Changing a minibinder against a bacterial NADAR domain

The target is a bacterial NADAR domain-containing protein, or possibly one domain of it: MATLPIPQPQPVPGSSVSLVAFYFPGPSRHHPGERQDAYGRWTPWDEACQAPFLGNFWPCTLTIQPPGKPAGTFQTAEAAFQATKWWDDDAVRHRFEAAKTGDEAYSIKSGLSGADPSYAGFSRPGPHIPPYDEAREGAMWAVLSAKFAAPDFEAGLLATGDAYLLEHNESATRDRYWSDGRDGGGKNRLGLQLMALRATLGGSGVPAGAPALADLAATAETL

The starting minibinder has this sequence: SKEENFIFELQLFKAMVKELISQLISSKPENPEEIKEEIKKYAKRLIGAIKYFLKKIEEYLKS

Computed backbone of the complex, before any changes:
Amino acid sequence: MATLPIPQPQPVPGSSVSLVAFYFPGPSRHHPGERQDAYGRWTPWDEACQAPFLGNFWPCTLTIQPPGKPAGTFQTAEAAFQATKWWDDDAVRHRFEAAKTGDEAYSIKSGLSGADPSYAGFSRPGPHIPPYDEAREGAMWAVLSAKFAAPDFEAGLLATGDAYLLEHNESATRDRYWSDGRDGGGKNRLGLQLMALRATLGGSGVPAGAPALADLAATAETL
Amino acid sequence: SKEENFIFELQLFKAMVKELISQLISSKPENPEEIKEEIKKYAKRLIGAIKYFLKKIEEYLKS
Repeated sequence: MATLPIPQPQPVPGSSVSLVAFYFPGPSRHHPGERQDAYGRWTPWDEACQAPFLGNFWPCTLTIQPPGKPAGTFQTAEAAFQATKWWDDDAVRHRFEAAKTGDEAYSIKSGLSGADPSYAGFSRPGPHIPPYDEAREGAMWAVLSAKFAAPDFEAGLLATGDAYLLEHNESATRDRYWSDGRDGGGKNRLGLQLMALRATLGGSGVPAGAPALADLAATAETL
Repeated sequence: SKEENFIFELQLFKAMVKELISQLISSKPENPEEIKEEIKKYAKRLIGAIKYFLKKIEEYLKS
């Protein structure tokens, strides 16, 4: 029943482009003993920007169904995304459906680290062009499309206006594909997909003239 | 490279269109006014996807 926070875009020195940084690791895995609310510990940039719901660990209920395959209903985008990796394995998909938090989904995924993801139903048919394996892009897009189909999540995403959306990692060297890798050397593909989704929902896409990711990451560190 | 980034954006656009088609088919509107509103909703979303990808095409060609 909790309403989503109202995003607070932050100024970026030397730019007309504002920043919404987010990262929601769930219950204090990286900072044991910190418990702030039902949605776990917020980073300083989550507190400043008020948009941790953009993160995959934020509680939400979503259903995805690739054509010709079973539907799955999940309690976080993280659980849904991890399930896309092994969709044809009913037991694995059901484990992710039962995961109530992003931390539970992450723990399940860690126990599957030796299994190669197929993304069956989410990958493109035909040959891939290495290193441009986009199967994870299509999988994440399906997940985010379902999450932000809910009216309150759609309104929350649109409320970020024309700000640049940055998944600013709390860890300096992890997750350099989806996040900015903390230093801005990561690709921020989650943020880019969110801005693309915002555009398809009638809002703004990636702002013109956005600063370099290193400058955006540095701004996030000051918050 | 710029070619790598463009290929990623093309694949994302394909995913956008695929999801819009799936959502429209799944909506199952029941009367003529609902049909009109669903078509308008997804037409607006398709326009958004096209505008997004058009910007990516323009960025690639300008670089």

Every structure and every verdict on binding here comes from computation, and none from experiment.

What happens if the first step changes lysine 44 to glutamate, in the binder's second helix? The design is less likely to bind than the start, by the model. The change reverses a charge, but neither version has a reliable predicted position on the target, so no contact explains the loss.

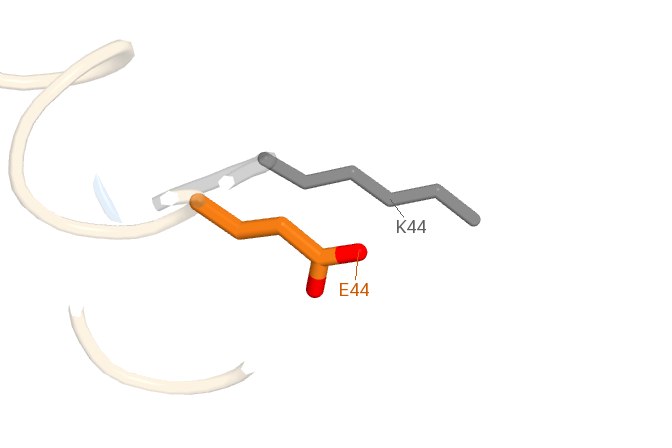
Lysine 44 to glutamate is shown with the old side chain gray and the new one orange; target residues, blue in close-ups, are too distant to appear here. These views use one predicted model apiece and draw its polar contacts as dashes; the text goes by what most predictions agree on, which may be fewer bonds.

How does leucine 12 to alanine, in the first helix, compare with the start? By the model, binding becomes less likely. Alanine suits a helix but offers much less hydrophobic surface to bury. That may matter, though the binder's placement remains uncertain.

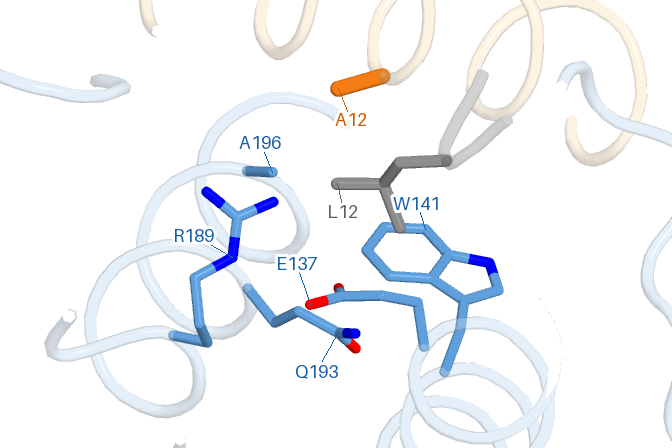
Leucine 12 to alanine is shown with target Glu137, Trp141, Arg189, Gln193 and Ala196.

What about methionine 16 to glutamate, one turn further along? This design is also less likely to bind, by the model. A flexible, oily side chain gives way to a charge that is costly to bury, but without a trustworthy pose that explanation is a guess.

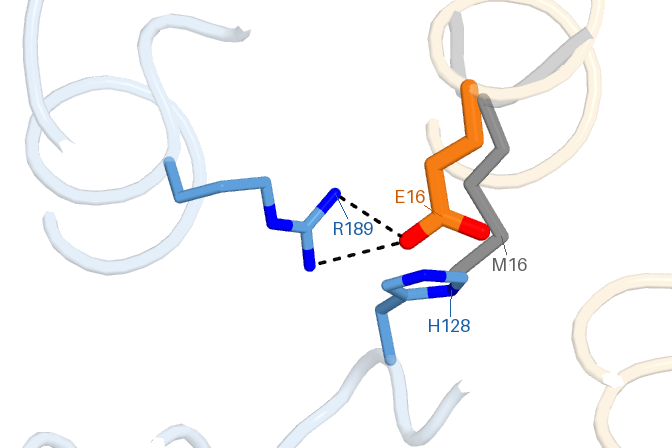
Methionine 16 to glutamate appears near target His128 and Arg189, with the old binder laid onto the new pose.

Suppose a step changes glutamate 4 to arginine, alanine 15 to methionine and glutamate 19 to lysine, all in the first helix? The model rates the result less likely to bind than the start. The helix becomes considerably more positive, no dependable pose emerges, and the three effects cannot be separated.

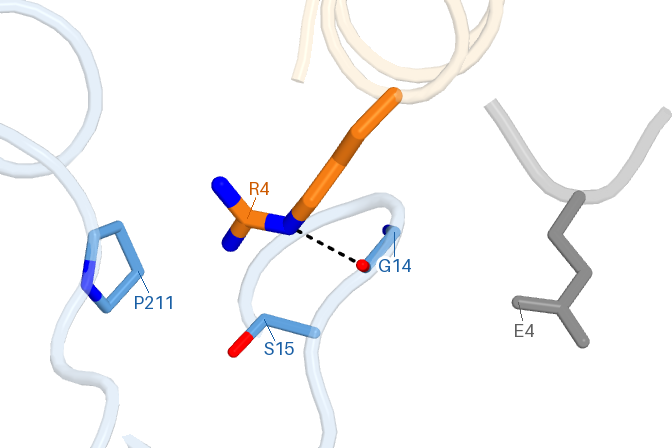
Glutamate 4 to arginine appears near target Gly14, Ser15 and Pro211, with the old binder overlaid on the new pose.

What follows from glutamine 11 to asparagine, lysine 14 to aspartate and glutamate 19 to leucine? Binding is less likely, by the model. Asparagine and aspartate are poorer helix formers than the residues they replace, which could weaken the first helix, but there are no reliable contacts to consult.

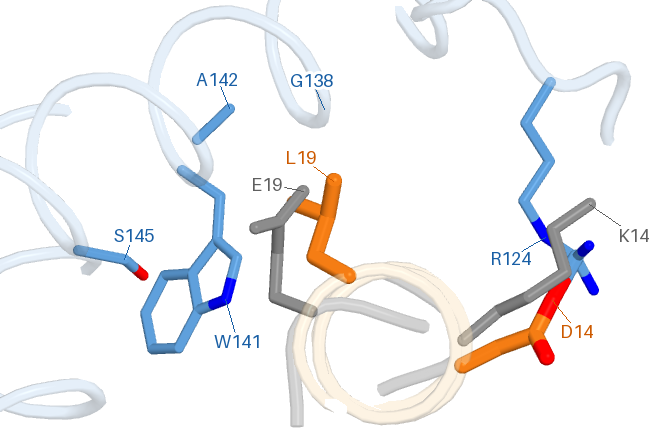
Glutamate 19 to leucine and lysine 14 to aspartate are shown with target Arg124, Trp141 and Ser145.

How does the start respond to glutamate 4 to serine, glutamate 9 to valine and lysine 14 to tryptophan? It becomes less likely to bind, by the model. The first helix sheds charged groups and gains hydrophobic ones, yet still finds no definite place on the target.

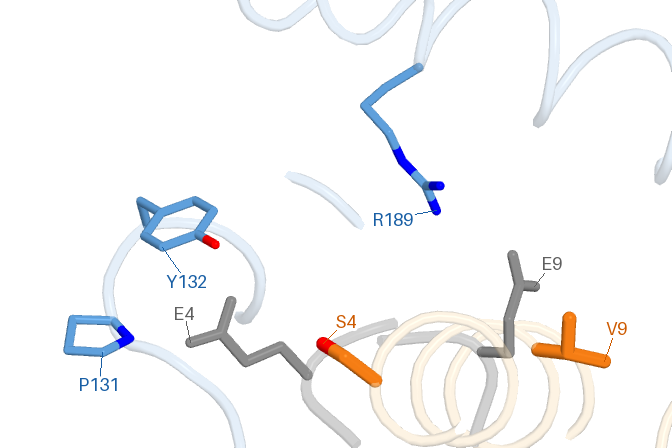
Glutamate 4 to serine and glutamate 9 to valine are shown with target Pro131, Tyr132 and Arg189.

And glutamate 9 to histidine on its own? The model again makes binding less likely. A negative side chain becomes a mostly neutral ring, so the charge may be useful, although the unsettled pose identifies no partner for it.

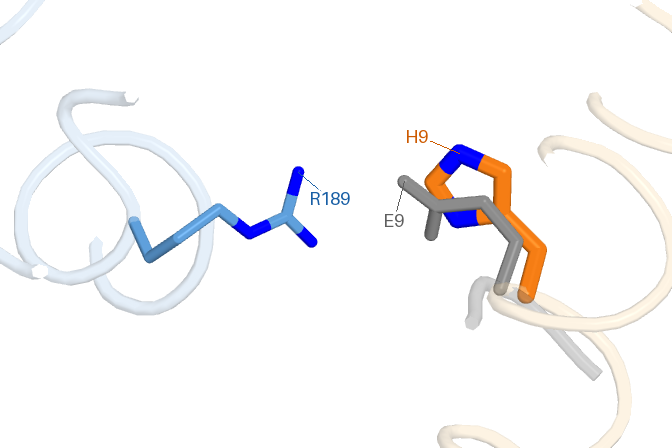
Glutamate 9 to histidine is shown beside target Arg189.

What if glutamate 4 to isoleucine accompanies two changes in the second helix, arginine 45 to asparagine and tyrosine 52 to phenylalanine? The combination is less likely to bind, by the model. It removes charges and a hydroxyl group, but the docking is too uncertain to say which loss matters.

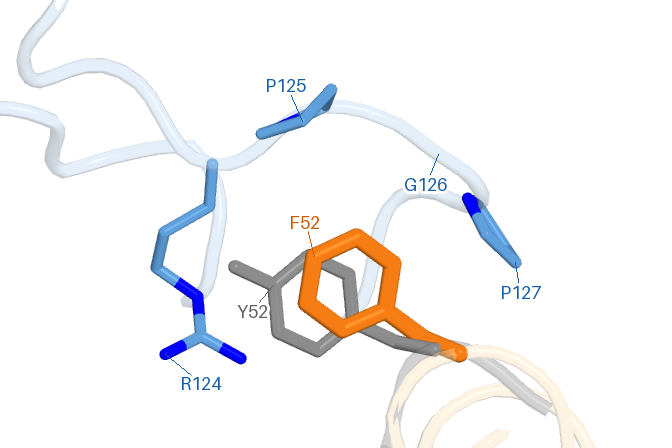
Tyrosine 52 to phenylalanine appears near target Arg124 through Pro127, with the old binder laid onto the new pose.

Where does lysine 44 to alanine leave the design? It is about as likely to bind as before, by the model, and the start remains the best design so far. The pose is still unresolved. The binder's Lys44 seems dispensable, so the earlier loss with glutamate may reflect the added negative charge.

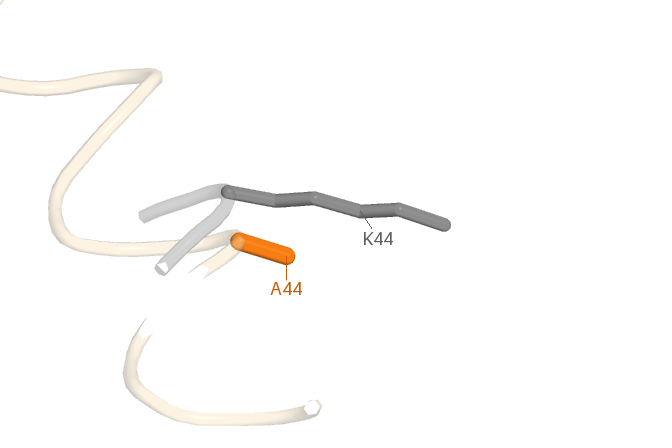
Lysine 44 to alanine is shown with no target residue close enough to draw.

What comes of glutamate 19 to methionine, arginine 45 to lysine and tyrosine 52 to methionine? By the model, this design is less likely to bind than the start. Each helix gains a flexible hydrophobic side chain and position 45 stays positive, but no convincing interface appears to explain the result.

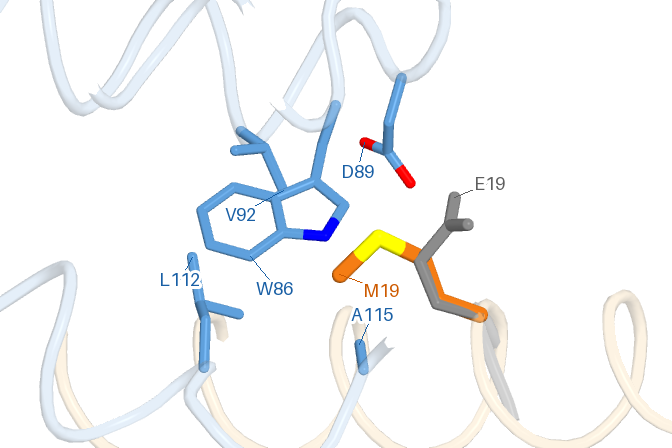
Glutamate 19 to methionine appears near target Trp86, Val92 and Leu112, with the old binder overlaid on the new pose.

What does alanine 15 to isoleucine do in the first helix? It makes the design more likely to bind, by the model, and gives a new best design so far. The binder now takes a well-defined pose, with its Ile15 against the target's Glu137, Gly138 and Trp141. Glycine has no side chain, so it probably leaves a hollow beside the tryptophan that isoleucine fills and alanine cannot. Methionine here belongs to an earlier losing step, but it has a different shape and comes with other changes.

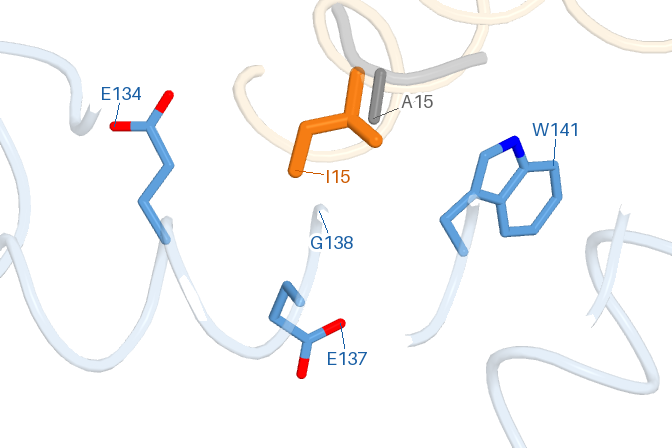
Alanine 15 to isoleucine is shown with target Glu134, Glu137, Gly138 and Trp141.

With Ile15 carried forward, what is the effect of glutamate 19 to tyrosine, one turn away? Binding is more likely, by the model, and the change is kept. The glutamate lies against the target's Trp141 and Ala142; tyrosine holds those contacts and reaches Ser145 as well. An aromatic ring plausibly suits this largely nonpolar patch better than a charge does. Elsewhere, binder Phe8 comes to rest on target Arg189, while binder Gln11 leaves target Ile129.

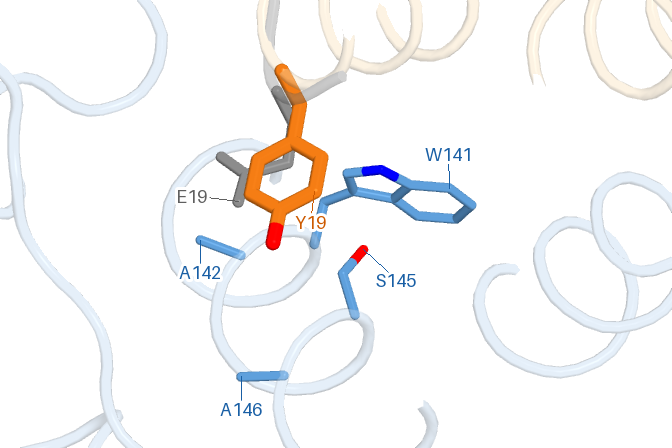
Glutamate 19 to tyrosine is shown with target Trp141, Ala142, Ser145 and Ala146.

How does this design take glutamine 11 to glutamate, in the same helix? It becomes far less likely to bind, by the model. The binder's neutral Gln11 sits against the target's Glu134. Glutamate has nearly the same shape but puts a negative charge beside another, so repulsion is the likely cause.

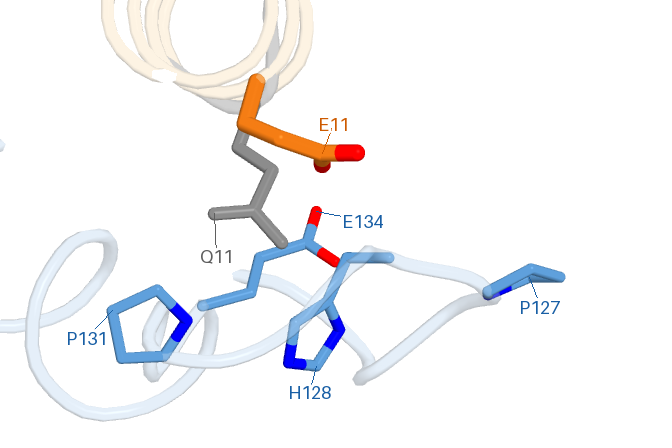
Glutamine 11 to glutamate is shown with target Pro127, His128, Pro131 and Glu134.

What happens with leucine 12 to phenylalanine, lysine 14 to arginine and tyrosine 19 to valine together? The model finds this less likely to bind than the best design so far. The binder's Phe12 keeps leucine's contacts with target Trp141 and Gln193 and adds Ala196. Its Arg14 preserves the salt bridge to target Glu134 but lies near the target's positive Arg124. Its Val19 touches only target Trp141, giving up Ala142 and Ser145. Binder Phe8 also gains target Tyr132, and binder Met16 loses target Thr200. Repulsion and the shorter reach of valine are both plausible causes, and neither is isolated.

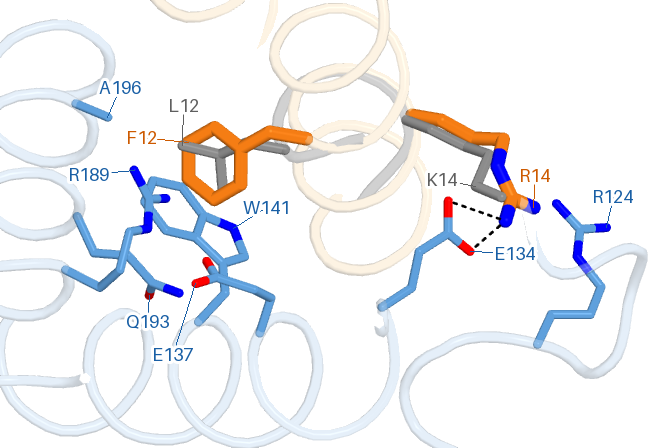
Leucine 12 to phenylalanine and lysine 14 to arginine are shown with target Arg124, Glu134, Trp141, Gln193 and Ala196.

What about lysine 14 to tryptophan, methionine 16 to tryptophan and arginine 45 to aspartate? By the model, binding is far less likely, and the binder no longer has a reliable pose. Beforehand, its Lys14 pairs with target Glu134, its Met16 rests on target Trp141 and Thr200, and its Arg45 touches target Leu201. The step removes a salt bridge, adds bulky rings that may not fit and reverses a charge, any of which could contribute.

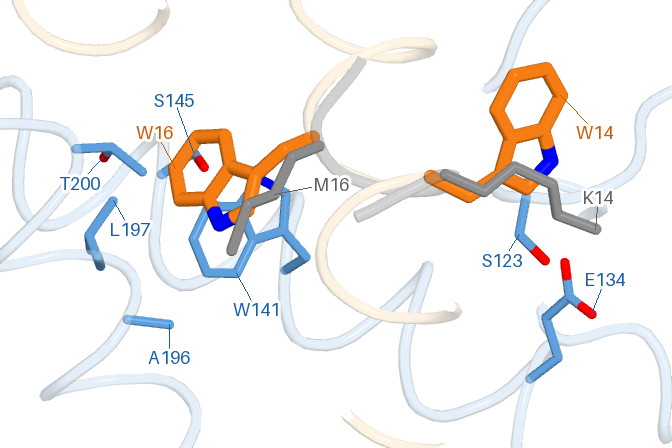
Methionine 16 to tryptophan and lysine 14 to tryptophan appear near target Glu134, Trp141 and Thr200, with the variant laid onto the earlier pose.

How do glutamate 4 to valine, isoleucine 15 to valine and tyrosine 19 to methionine fare? The design is far less likely to bind, by the model, and its placement becomes uncertain. In the best design so far, Glu4 has no lasting target contact, whereas Ile15 and Tyr19 cover the target's helix from Glu134 to Ser145. Trimming one and removing the other's ring may undo that fit, though the changes are tested only together.

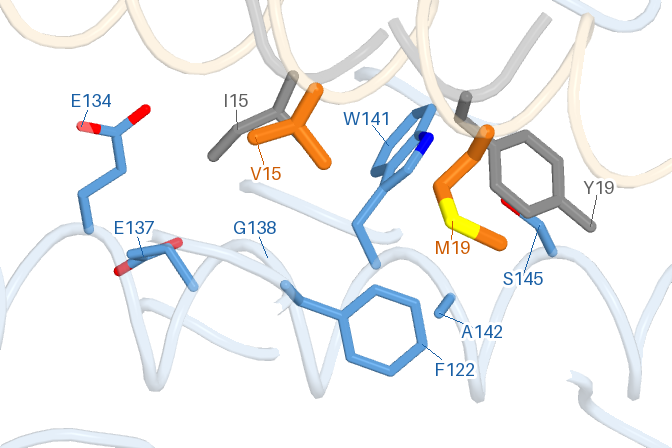
Isoleucine 15 to valine and tyrosine 19 to methionine are shown with target Glu137, Gly138, Trp141 and Ser145.

What results from phenylalanine 8 to valine and serine 26 to asparagine in the first helix, with arginine 45 to asparagine in the second? The design is far more likely to bind, by the model, and all three changes are carried forward. Binder position 8 moves from target Arg189 to Asp133 and Glu137, and position 45 from target Leu201 to Thr200. Position 26 makes no consistent contact in either form.

Meanwhile, binder Glu9 gains a salt bridge with target Arg189, binder Asn5 a hydrogen bond to target Lys187, and binder Ile15 a contact with target Ser123. The binder's Met16, Tyr19 and Tyr52 lose touch with the target's Thr200, Ala142 and Ala199, respectively. The smaller valine may free Arg189 to pair with Glu9, but no single change can take the credit. Asn45 also occurs in an earlier losing step, so its value is unclear.

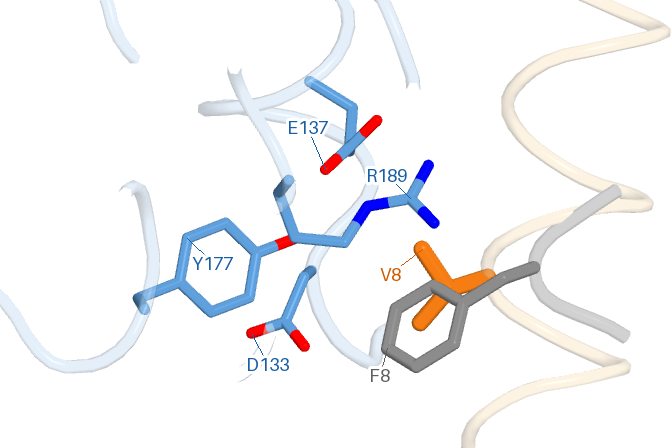
Phenylalanine 8 to valine is shown with target Asp133, Glu137, Tyr177 and Arg189.

What does isoleucine 7 to threonine, in the first helix, do to this design? It leaves it far less likely to bind, by the model. Neither side chain touches the target consistently, yet the pose shifts: binder Lys14 loses its salt bridge with target Glu134, and binder Tyr52 leaves target Met195. Direct contacts at position 7 do not explain this. Threonine is more polar and less favorable in a helix, so it may disturb the binder's own structure.

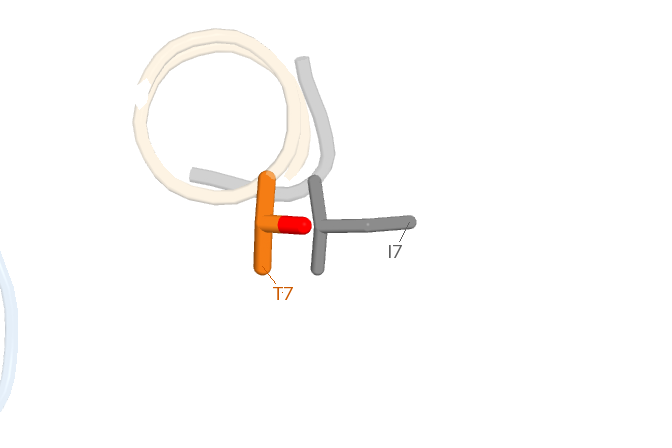
Isoleucine 7 to threonine is shown with the old binder laid onto the new pose and no target residue near enough to draw.

The best design overall carries Val8, Ile15, Tyr19, Asn26 and Asn45. By the model, it is far more likely to bind than the start, and its interface is predicted with confidence.

Its sequence is: SKEENFIVELQLFKIMVKYLISQLINSKPENPEEIKEEIKKYAKNLIGAIKYFLKKIEEYLKS

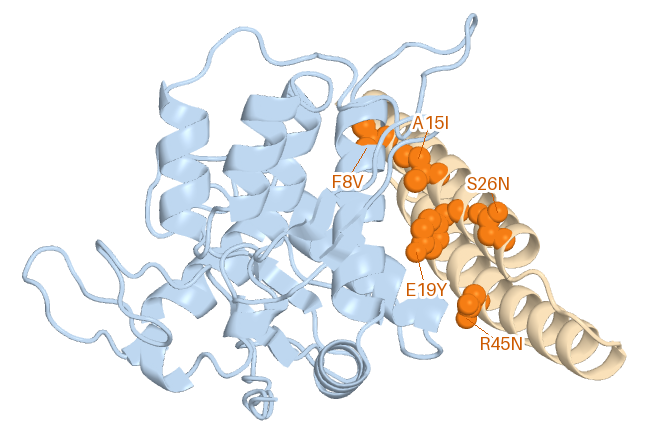
The whole final complex shows the target in pale blue and the binder in pale orange, with side chains that differ from the start as orange spheres.

For this target, the predictions favor a helix that gathers hydrophobic side chains around the target's Trp141, here the binder's Leu12, Ile15, Met16 and Tyr19. Single changes support a branched hydrophobic residue at 15, over target Gly138, and an aromatic one at 19, reaching target Ser145. The second helix extends the interface, with binder Asn45 on target Thr200 and binder Tyr52 on target Met195, Ala196 and Val206, though neither position is tested alone.

Around that core, the predictions favor complementary polar groups. Target Glu134 takes a salt bridge from binder Lys14 and a hydrogen bond to its backbone from the binder's neutral Gln11. Target Arg189 pairs with binder Glu9, and target Lys187 with binder Asn5. Nearby, the binder's compact Val8 lies on target Asp133 and Glu137, and its Glu4 on target Tyr132.

The predictions disfavor a negative charge at binder position 11, alanine at 12, glutamate at 16 or 44, and histidine at 9. They also disfavor combinations that put tryptophans at 14 and 16 or shrink the side chains at 15 and 19. They favor keeping isoleucine at 7, where threonine sharply lowers the predicted chance of binding even though the position makes no steady contact with the target.